User: The target is the addiction module toxin RelE, from the Terrabacteria group. The site is a mostly helical surface with a few strand residues, and the binder is an antibody Fv, numbered sequentially along each chain.

Target sequence: MPEFQLVPSKRFEDDFRELPKKIQSQVLKALDRIKTDPYHGQKLRGVKIGQYRYRVGDYRIRYDIERLAIYLHVVRHRSEVYRK

Starting binder: VH: QVQLVQSGAEVKKPGASVKVSCKASGYDFTSSDMNWVRQAPGQGLEWMGEINPSNGETYYDEKFQGRVTMTRDTSISTAYMELSRLRSDDTAVYYCARSTILDGYSLQYWGQGTTVTVSS VL: DIQMTQSPSFLSASVGDRVTITCRASQSIDIFLAWYQQKPEKAPKRLIYKISSLDSGVPSRFSGSGSGTEFTLTISSLQPEDFATYYCQQDQSVSQTFGQGTKLEIK

A model of the two together, with the target as the first chain:
Amino acid sequence: MPEFQLVPSKRFEDDFRELPKKIQSQVLKALDRIKTDPYHGQKLRGVKIGQYRYRVGDYRIRYDIERLAIYLHVVRHRSEVYRK
Amino acid sequence: QVQLVQSGAEVKKPGASVKVSCKASGYDFTSSDMNWVRQAPGQGLEWMGEINPSNGETYYDEKFQGRVTMTRDTSISTAYMELSRLRSDDTAVYYCARSTILDGYSLQYWGQGTTVTVSS
Amino acid sequence: DIQMTQSPSFLSASVGDRVTITCRASQSIDIFLAWYQQKPEKAPKRLIYKISSLDSGVPSRFSGSGSGTEFTLTISSLQPEDFATYYCQQDQSVSQTFGQGTKLEIK
């Protein structure tokens, strides 16, 4: 079975660092699920970057899939509008 | 590939200071924290502190507060740890280690270690 | 600080044995638990992170489990190259701490 690799952006790392510790834990568990099946995330229409969204409580992970790489762009609270 | 290469062994007298360097390659030096961990002969691992290379912010374990200074030079991708007022019980191997954020801040990449011997 | 206590501190076992090392945290550390192997004169090598995720290149005979305050490293069938010292580590708190280590020797 091919193995996907997570490729975090600097922005994703900065976002992650600022999360409450409990949310960081939930995000890390979600990343395990994304790595296993990245196409399970919600695909968004009308955006060029971060076409997939994965819900973690009140937070959202945005990413793209290219071959076996999963490009993690941001993790933001749902109340924050990530410009598409 | 990620690589951390440390400066060579040091022999110091009590009361002196030592400064150990750690040159990073194979990744964006400013993207993750650099940690310092020491190990006295026959003993376990002891975390000393960390530095955020992007802004120079540090956090030191209380045991080393006032004696340790961690710095970096981003132009040569190098972190430094300086320990002052050395005592014989500071004899140890000193490691730099890079945190891996998406792995729960665990220490995936380690330098080879720098032996510091403090003797009268 | 969060204290990490390993048991046993010392373990003698034979090739082929199933080995279990336990690590207890003084308070909950959530997912922020890693295991390291260290051979004499070498830097530690990470084996497991986030409780149960194997690092790249680590043999499948190694596994991690646990939650909250109690965690276990298991070697299902001990090999000659597995004789080393093992450490757990938490990074739930800013001041990270290691367990005191478990030295695994050949019987």

Expert: All structures and binding outcomes here are computed predictions, not laboratory measurements.

User: Is binding impaired by light-chain p.Asp91Ser?

Expert: Not at all; predicted binding is enhanced, and this candidate becomes the running best. Either residue hydrogen-bonds to target Lys21 through the CDR-L3 backbone, which needs no acidic side chain. Elsewhere, light-chain Gln92 gains a backbone bond to target Lys21, while target Arg17 gains packing from heavy-chain Ile101 and loses a backbone bond with heavy-chain Ser31. The small, neutral serine may let the loops settle better.

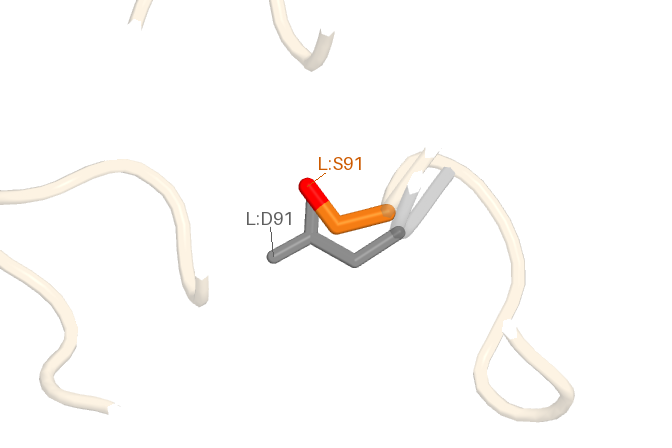
Light-chain p.Asp91Ser, old side chain gray and new orange, with no target residue (blue in other close-ups) near enough to draw. The close-ups each come from a single predicted structure, whose polar contacts are dashed; the text goes by what most predictions agree on, which may be fewer bonds.

User: Claim: heavy-chain p.Asp33Ala and the running best bind about equally. True or false?

Expert: True, as predicted, so the running best stays. The CDR-H1 aspartate forms a salt bridge with target Arg17, whereas alanine makes no lasting contact. The bridge may barely repay the cost of stripping water from both charges.

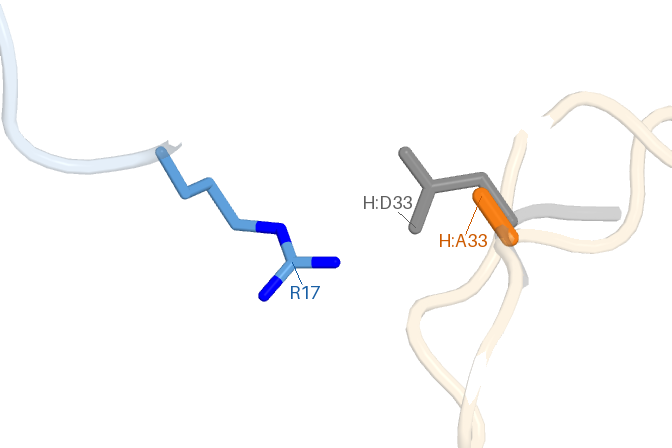
Heavy-chain p.Asp33Ala with target Arg17.

User: State how heavy-chain p.Ile101Val alters the interaction.

Expert: The modelled interaction is essentially unaltered, and isoleucine stays. In CDR-H3 it lies against target Phe12, Glu13, Phe16 and Arg17. Valine loses Phe12 but keeps the rest, suggesting that a shorter branched hydrophobe suffices.

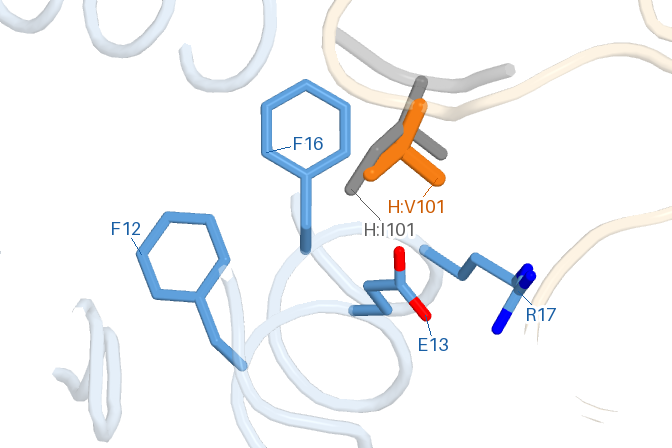
Heavy-chain p.Ile101Val with target Phe12, Glu13, Phe16 and Arg17.

User: Does heavy-chain p.Tyr105Gly enhance binding?

Expert: No, it reduces predicted binding and is dropped. This CDR-H3 tyrosine rests against target Phe16 and hydrogen-bonds to target Gln24. Glycine offers neither ring nor hydroxyl, a likely cause, though the candidate cannot be placed reliably on the target.

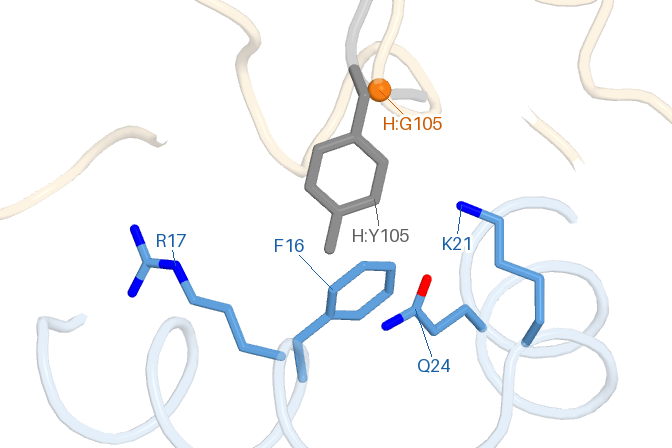
Heavy-chain p.Tyr105Gly with target Phe16, Arg17, Lys21 and Gln24.

User: Is binding impaired by light-chain p.Phe32Thr?

Expert: Yes, predicted binding is severely impaired, so phenylalanine stays. Its ring extends from CDR-L1 across target Lys21, Ser25 and Leu28, on successive helical turns. Threonine is probably too short to span them, although its own contacts are uncertain.

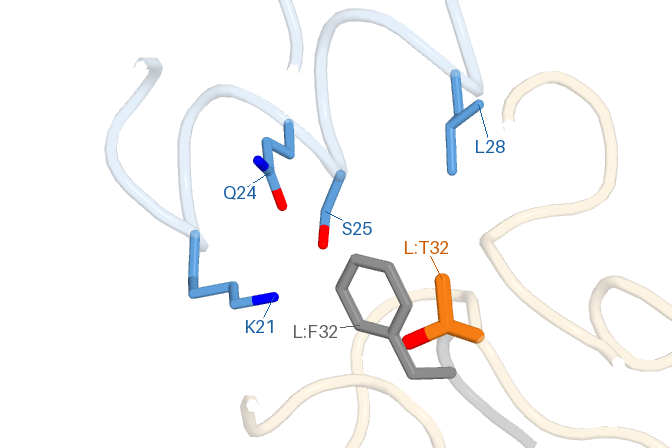
Light-chain p.Phe32Thr with target Lys21, Gln24, Ser25 and Leu28.

User: Claim: light-chain p.Phe32Glu and the running best bind about equally. True or false?

Expert: False; it is predicted to bind far worse and is discarded. Glutamate could in principle pair with target Lys21, but no dependable arrangement emerges. As with threonine, losing the ring is the likely cost, and a charge beside target Leu28 may add to it.

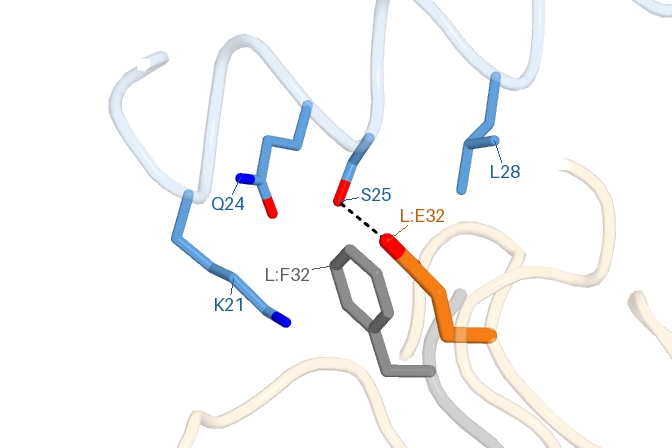
Light-chain p.Phe32Glu with target Lys21, Gln24, Ser25 and Leu28.

User: State how heavy-chain p.Ile101Tyr with heavy-chain p.Tyr105Gln alters the interaction.

Expert: The computed interaction is greatly diminished, and neither is kept. Both original residues touch target Phe16; where their replacements sit is unclear. Tyrosine may crowd the isoleucine's space while glutamine gives up aromatic packing, but their effects cannot be separated.

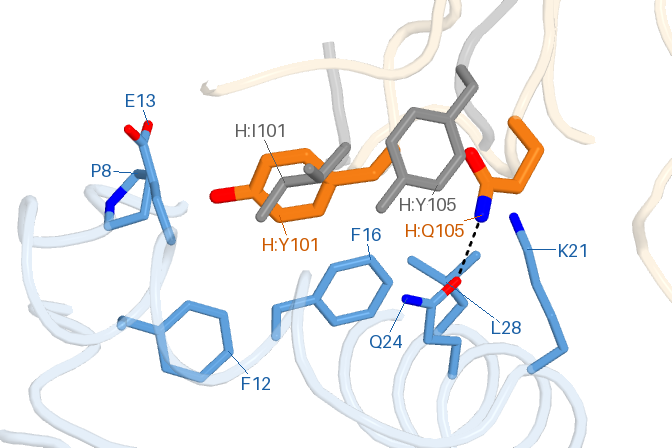
Heavy-chain p.Ile101Tyr and p.Tyr105Gln with target residues including Phe12, Phe16 and Gln24.

User: Does heavy-chain p.Ser32Tyr enhance binding?

Expert: No, expected binding falls, so serine remains. This CDR-H1 residue only grazes target Arg17. A bulky ring may not fit there, though the candidate's geometry is too uncertain to show a clash.

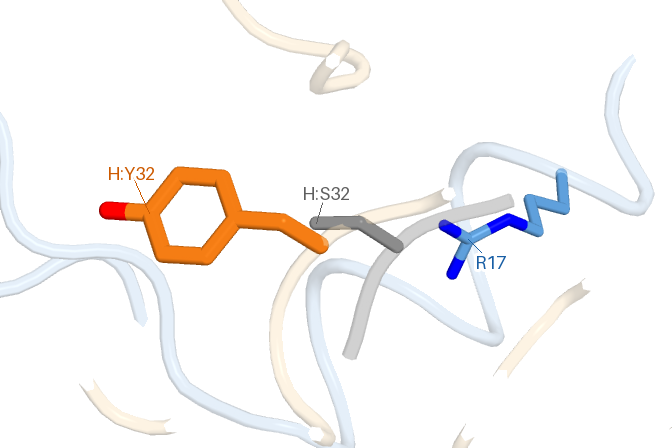
Heavy-chain p.Ser32Tyr with target Arg17.

User: Is binding impaired by light-chain p.Val94Lys?

Expert: Not at all; predicted binding is greatly enhanced, making this the running best. Neither residue at this CDR-L3 position touches the target steadily, and light-chain Ile31 loses its packing against target Lys29. The contacts do not explain the gain.

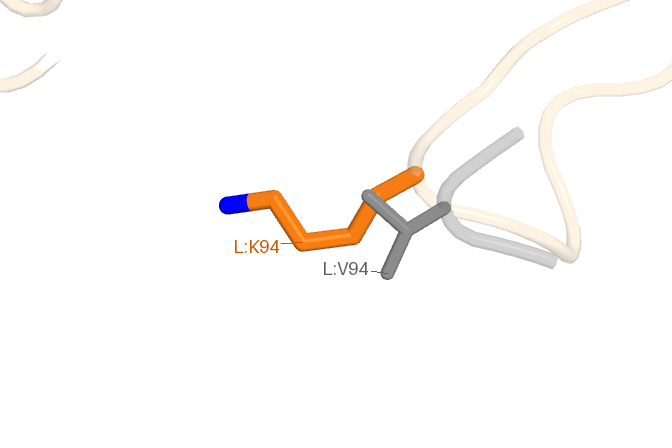
Light-chain p.Val94Lys, with no target residue close enough to show.

User: Claim: a candidate with heavy-chain p.Glu57Lys and light-chain p.Ser95Pro binds about as well as the running best. True or false?

Expert: True, they are predicted to bind about equally, and neither mutation is carried forward. These CDR-H2 and CDR-L3 positions lack stable target contacts before and after, which may be why a charge reversal and a stiffer backbone are tolerated together.

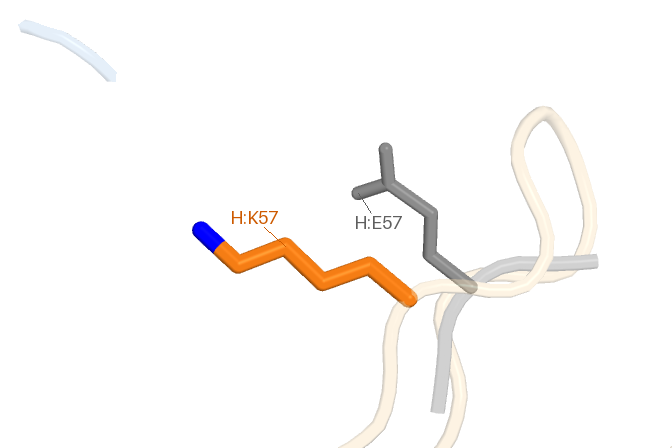
Heavy-chain p.Glu57Lys, with no target residue within drawing range.

User: State how light-chain p.Phe32Tyr with light-chain p.Lys50Asn alters the interaction.

Expert: The predicted interaction is sharply diminished, and both are dropped. The original phenylalanine and the CDR-L2 lysine both press on target Leu28, and the lysine forms a salt bridge with target Asp32. Short, neutral asparagine cannot replace that bridge, and tyrosine's hydroxyl may fit poorly. With no trustworthy structure and neither mutation tried alone, the cause remains open.

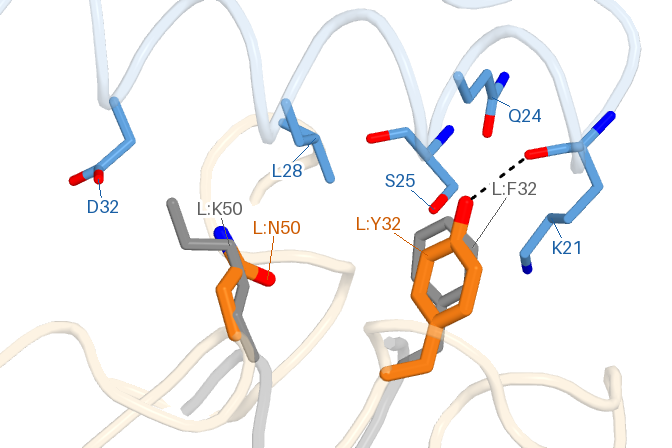
Light-chain p.Phe32Tyr and p.Lys50Asn with target Lys21, Gln24, Ser25, Leu28 and Asp32.

User: Does heavy-chain p.Leu102Gly enhance binding?

Expert: No, it greatly reduces modelled binding, so leucine stays. It reaches from CDR-H3 to Pro8 on a target strand. The glycine candidate has no well-defined placement; it probably loses that hydrophobic contact and may loosen the loop.

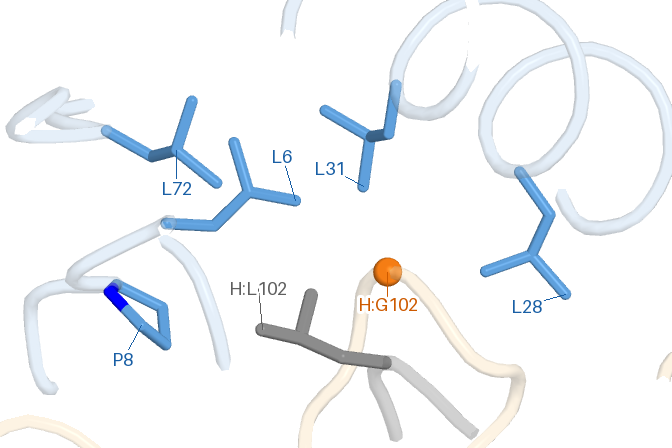
Heavy-chain p.Leu102Gly with target Leu6, Pro8, Leu28, Leu31 and Leu72.

User: Is binding impaired by light-chain p.Asp55Ser?

Expert: No, predicted binding is preserved, and the running best is unchanged. Neither side chain at this CDR-L2 position engages the target consistently, so the charge seems dispensable.

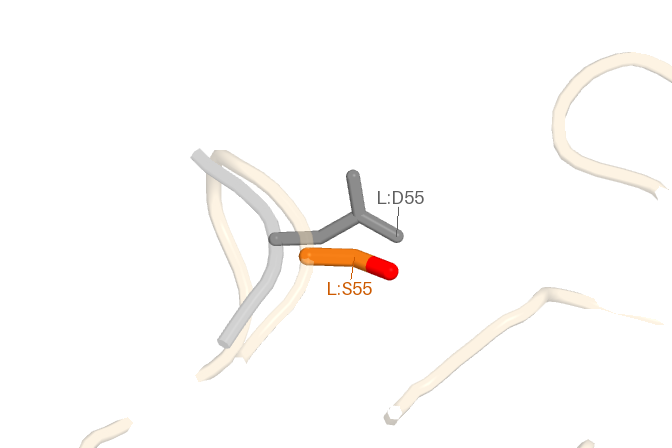
Light-chain p.Asp55Ser, with no target residue near enough to appear.

User: Claim: heavy-chain p.Tyr105Phe and the running best bind about equally. True or false?

Expert: False; it is expected to bind worse, so tyrosine stays. Phenylalanine still meets target Phe16 but loses the hydrogen bond to target Gln24. Since only the hydroxyl is removed, that bond appears to matter, which also fits the glycine result here.

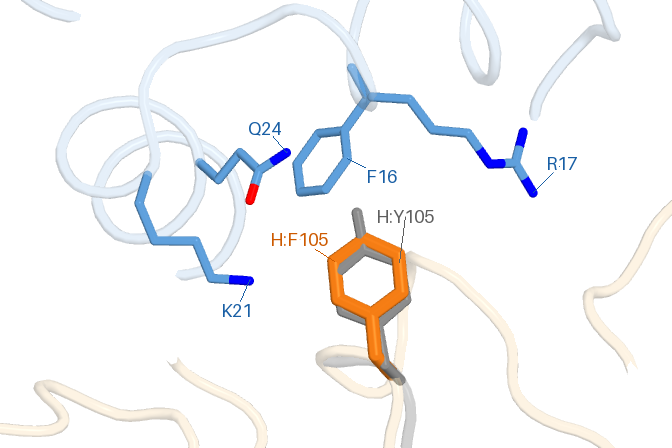
Heavy-chain p.Tyr105Phe with target Phe16, Arg17, Lys21 and Gln24.

User: State how heavy-chain p.Pro53Ala with light-chain p.Ile29Val alters the interaction.

Expert: The computed interaction is enhanced, and both join the running best. These CDR-H2 and CDR-L1 positions make no persistent target contact in either form, so contacts offer no explanation. Loop shape might shift, but neither mutation can be credited alone.

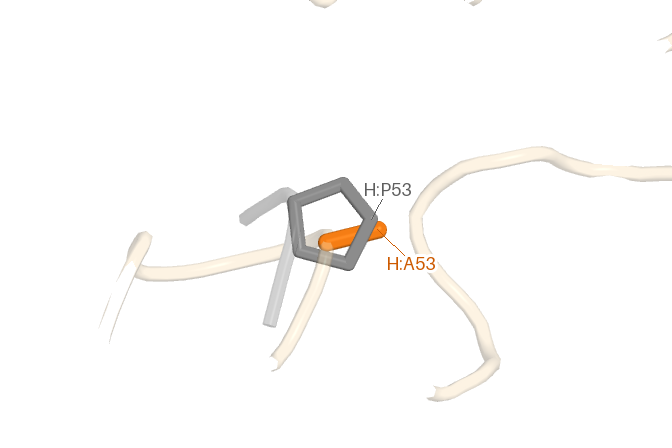
Heavy-chain p.Pro53Ala, with no target residue close enough to draw.

User: Does heavy-chain p.Gly104Gln enhance binding?

Expert: No, predicted binding drops steeply, and glycine stays. This CDR-H3 glycine only brushes target Leu28. Glutamine packs against that leucine, but light-chain Lys50 loses its contact with it, and heavy-chain Tyr105 comes off target Phe16. The added side chain seems to displace more useful neighbours.

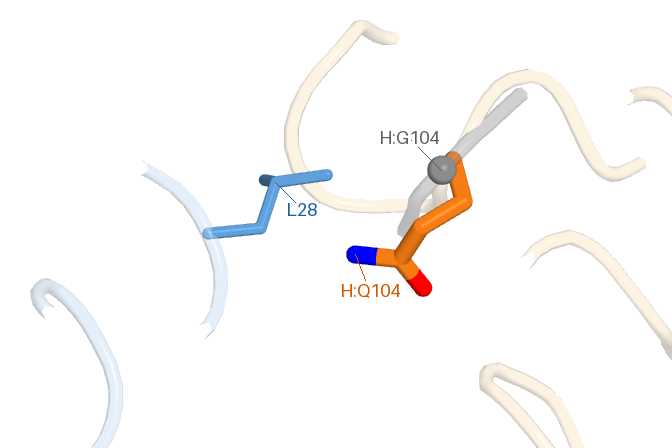
Heavy-chain p.Gly104Gln with target Leu28.

User: Is binding impaired by heavy-chain p.Ser31Asn?

Expert: No, modelled binding is preserved, and the running best stands. The CDR-H1 serine skims target Lys10 and Glu13, whereas asparagine hydrogen-bonds to that lysine. The new bond may simply replace one with water.

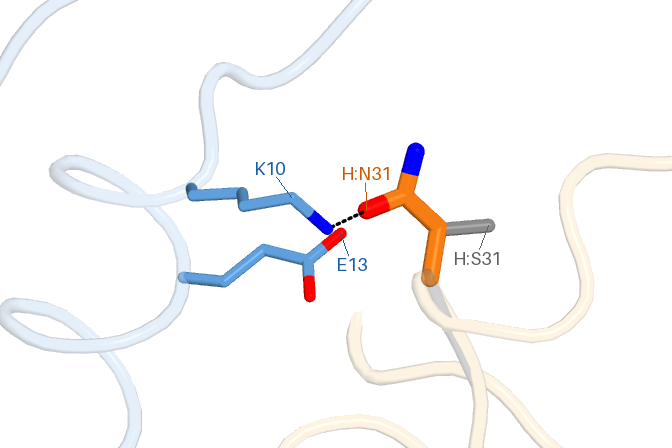
Heavy-chain p.Ser31Asn with target Lys10 and Glu13.

User: Which candidate is best overall?

Expert: The one carrying light-chain p.Ile29Val, p.Asp91Ser and p.Val94Lys with heavy-chain p.Pro53Ala. It is predicted to bind far better than the start, with a confidently modelled interface.

Its sequence: VH: QVQLVQSGAEVKKPGASVKVSCKASGYDFTSSDMNWVRQAPGQGLEWMGEINASNGETYYDEKFQGRVTMTRDTSISTAYMELSRLRSDDTAVYYCARSTILDGYSLQYWGQGTTVTVSS VL: DIQMTQSPSFLSASVGDRVTITCRASQSVDIFLAWYQQKPEKAPKRLIYKISSLDSGVPSRFSGSGSGTEFTLTISSLQPEDFATYYCQQSQSKSQTFGQGTKLEIK

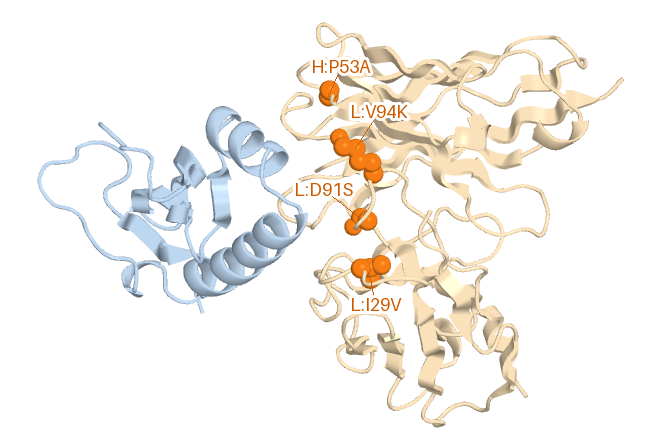
The final complex, target pale blue and binder pale orange, with side chains that differ from the start as orange spheres.

User: What does this target want from a binder?

Expert: The predictions favor hydrophobic packing supported by well-placed polar groups. On the heavy chain, that means isoleucine or valine at 101 against target Phe16, leucine at 102 against target Pro8, glycine at 104 to leave room, and tyrosine at 105 to reach both target Phe16 and Gln24.

On the light chain, they favor phenylalanine at 32 along the target helix, serine over aspartate at 91, and lysine over valine at 94 despite its lack of steady contact. Light-chain Lys50, opposite target Asp32, seems worth keeping, as do heavy-chain Ala53 and light-chain Val29, though the evidence comes only from paired mutations.

The predictions disfavor stripping away the interface rings, the leucine or the tyrosine hydroxyl, and adding bulk at heavy-chain 32 or 104. Gaining or losing a polar contact at heavy-chain 31 or 33 changes little.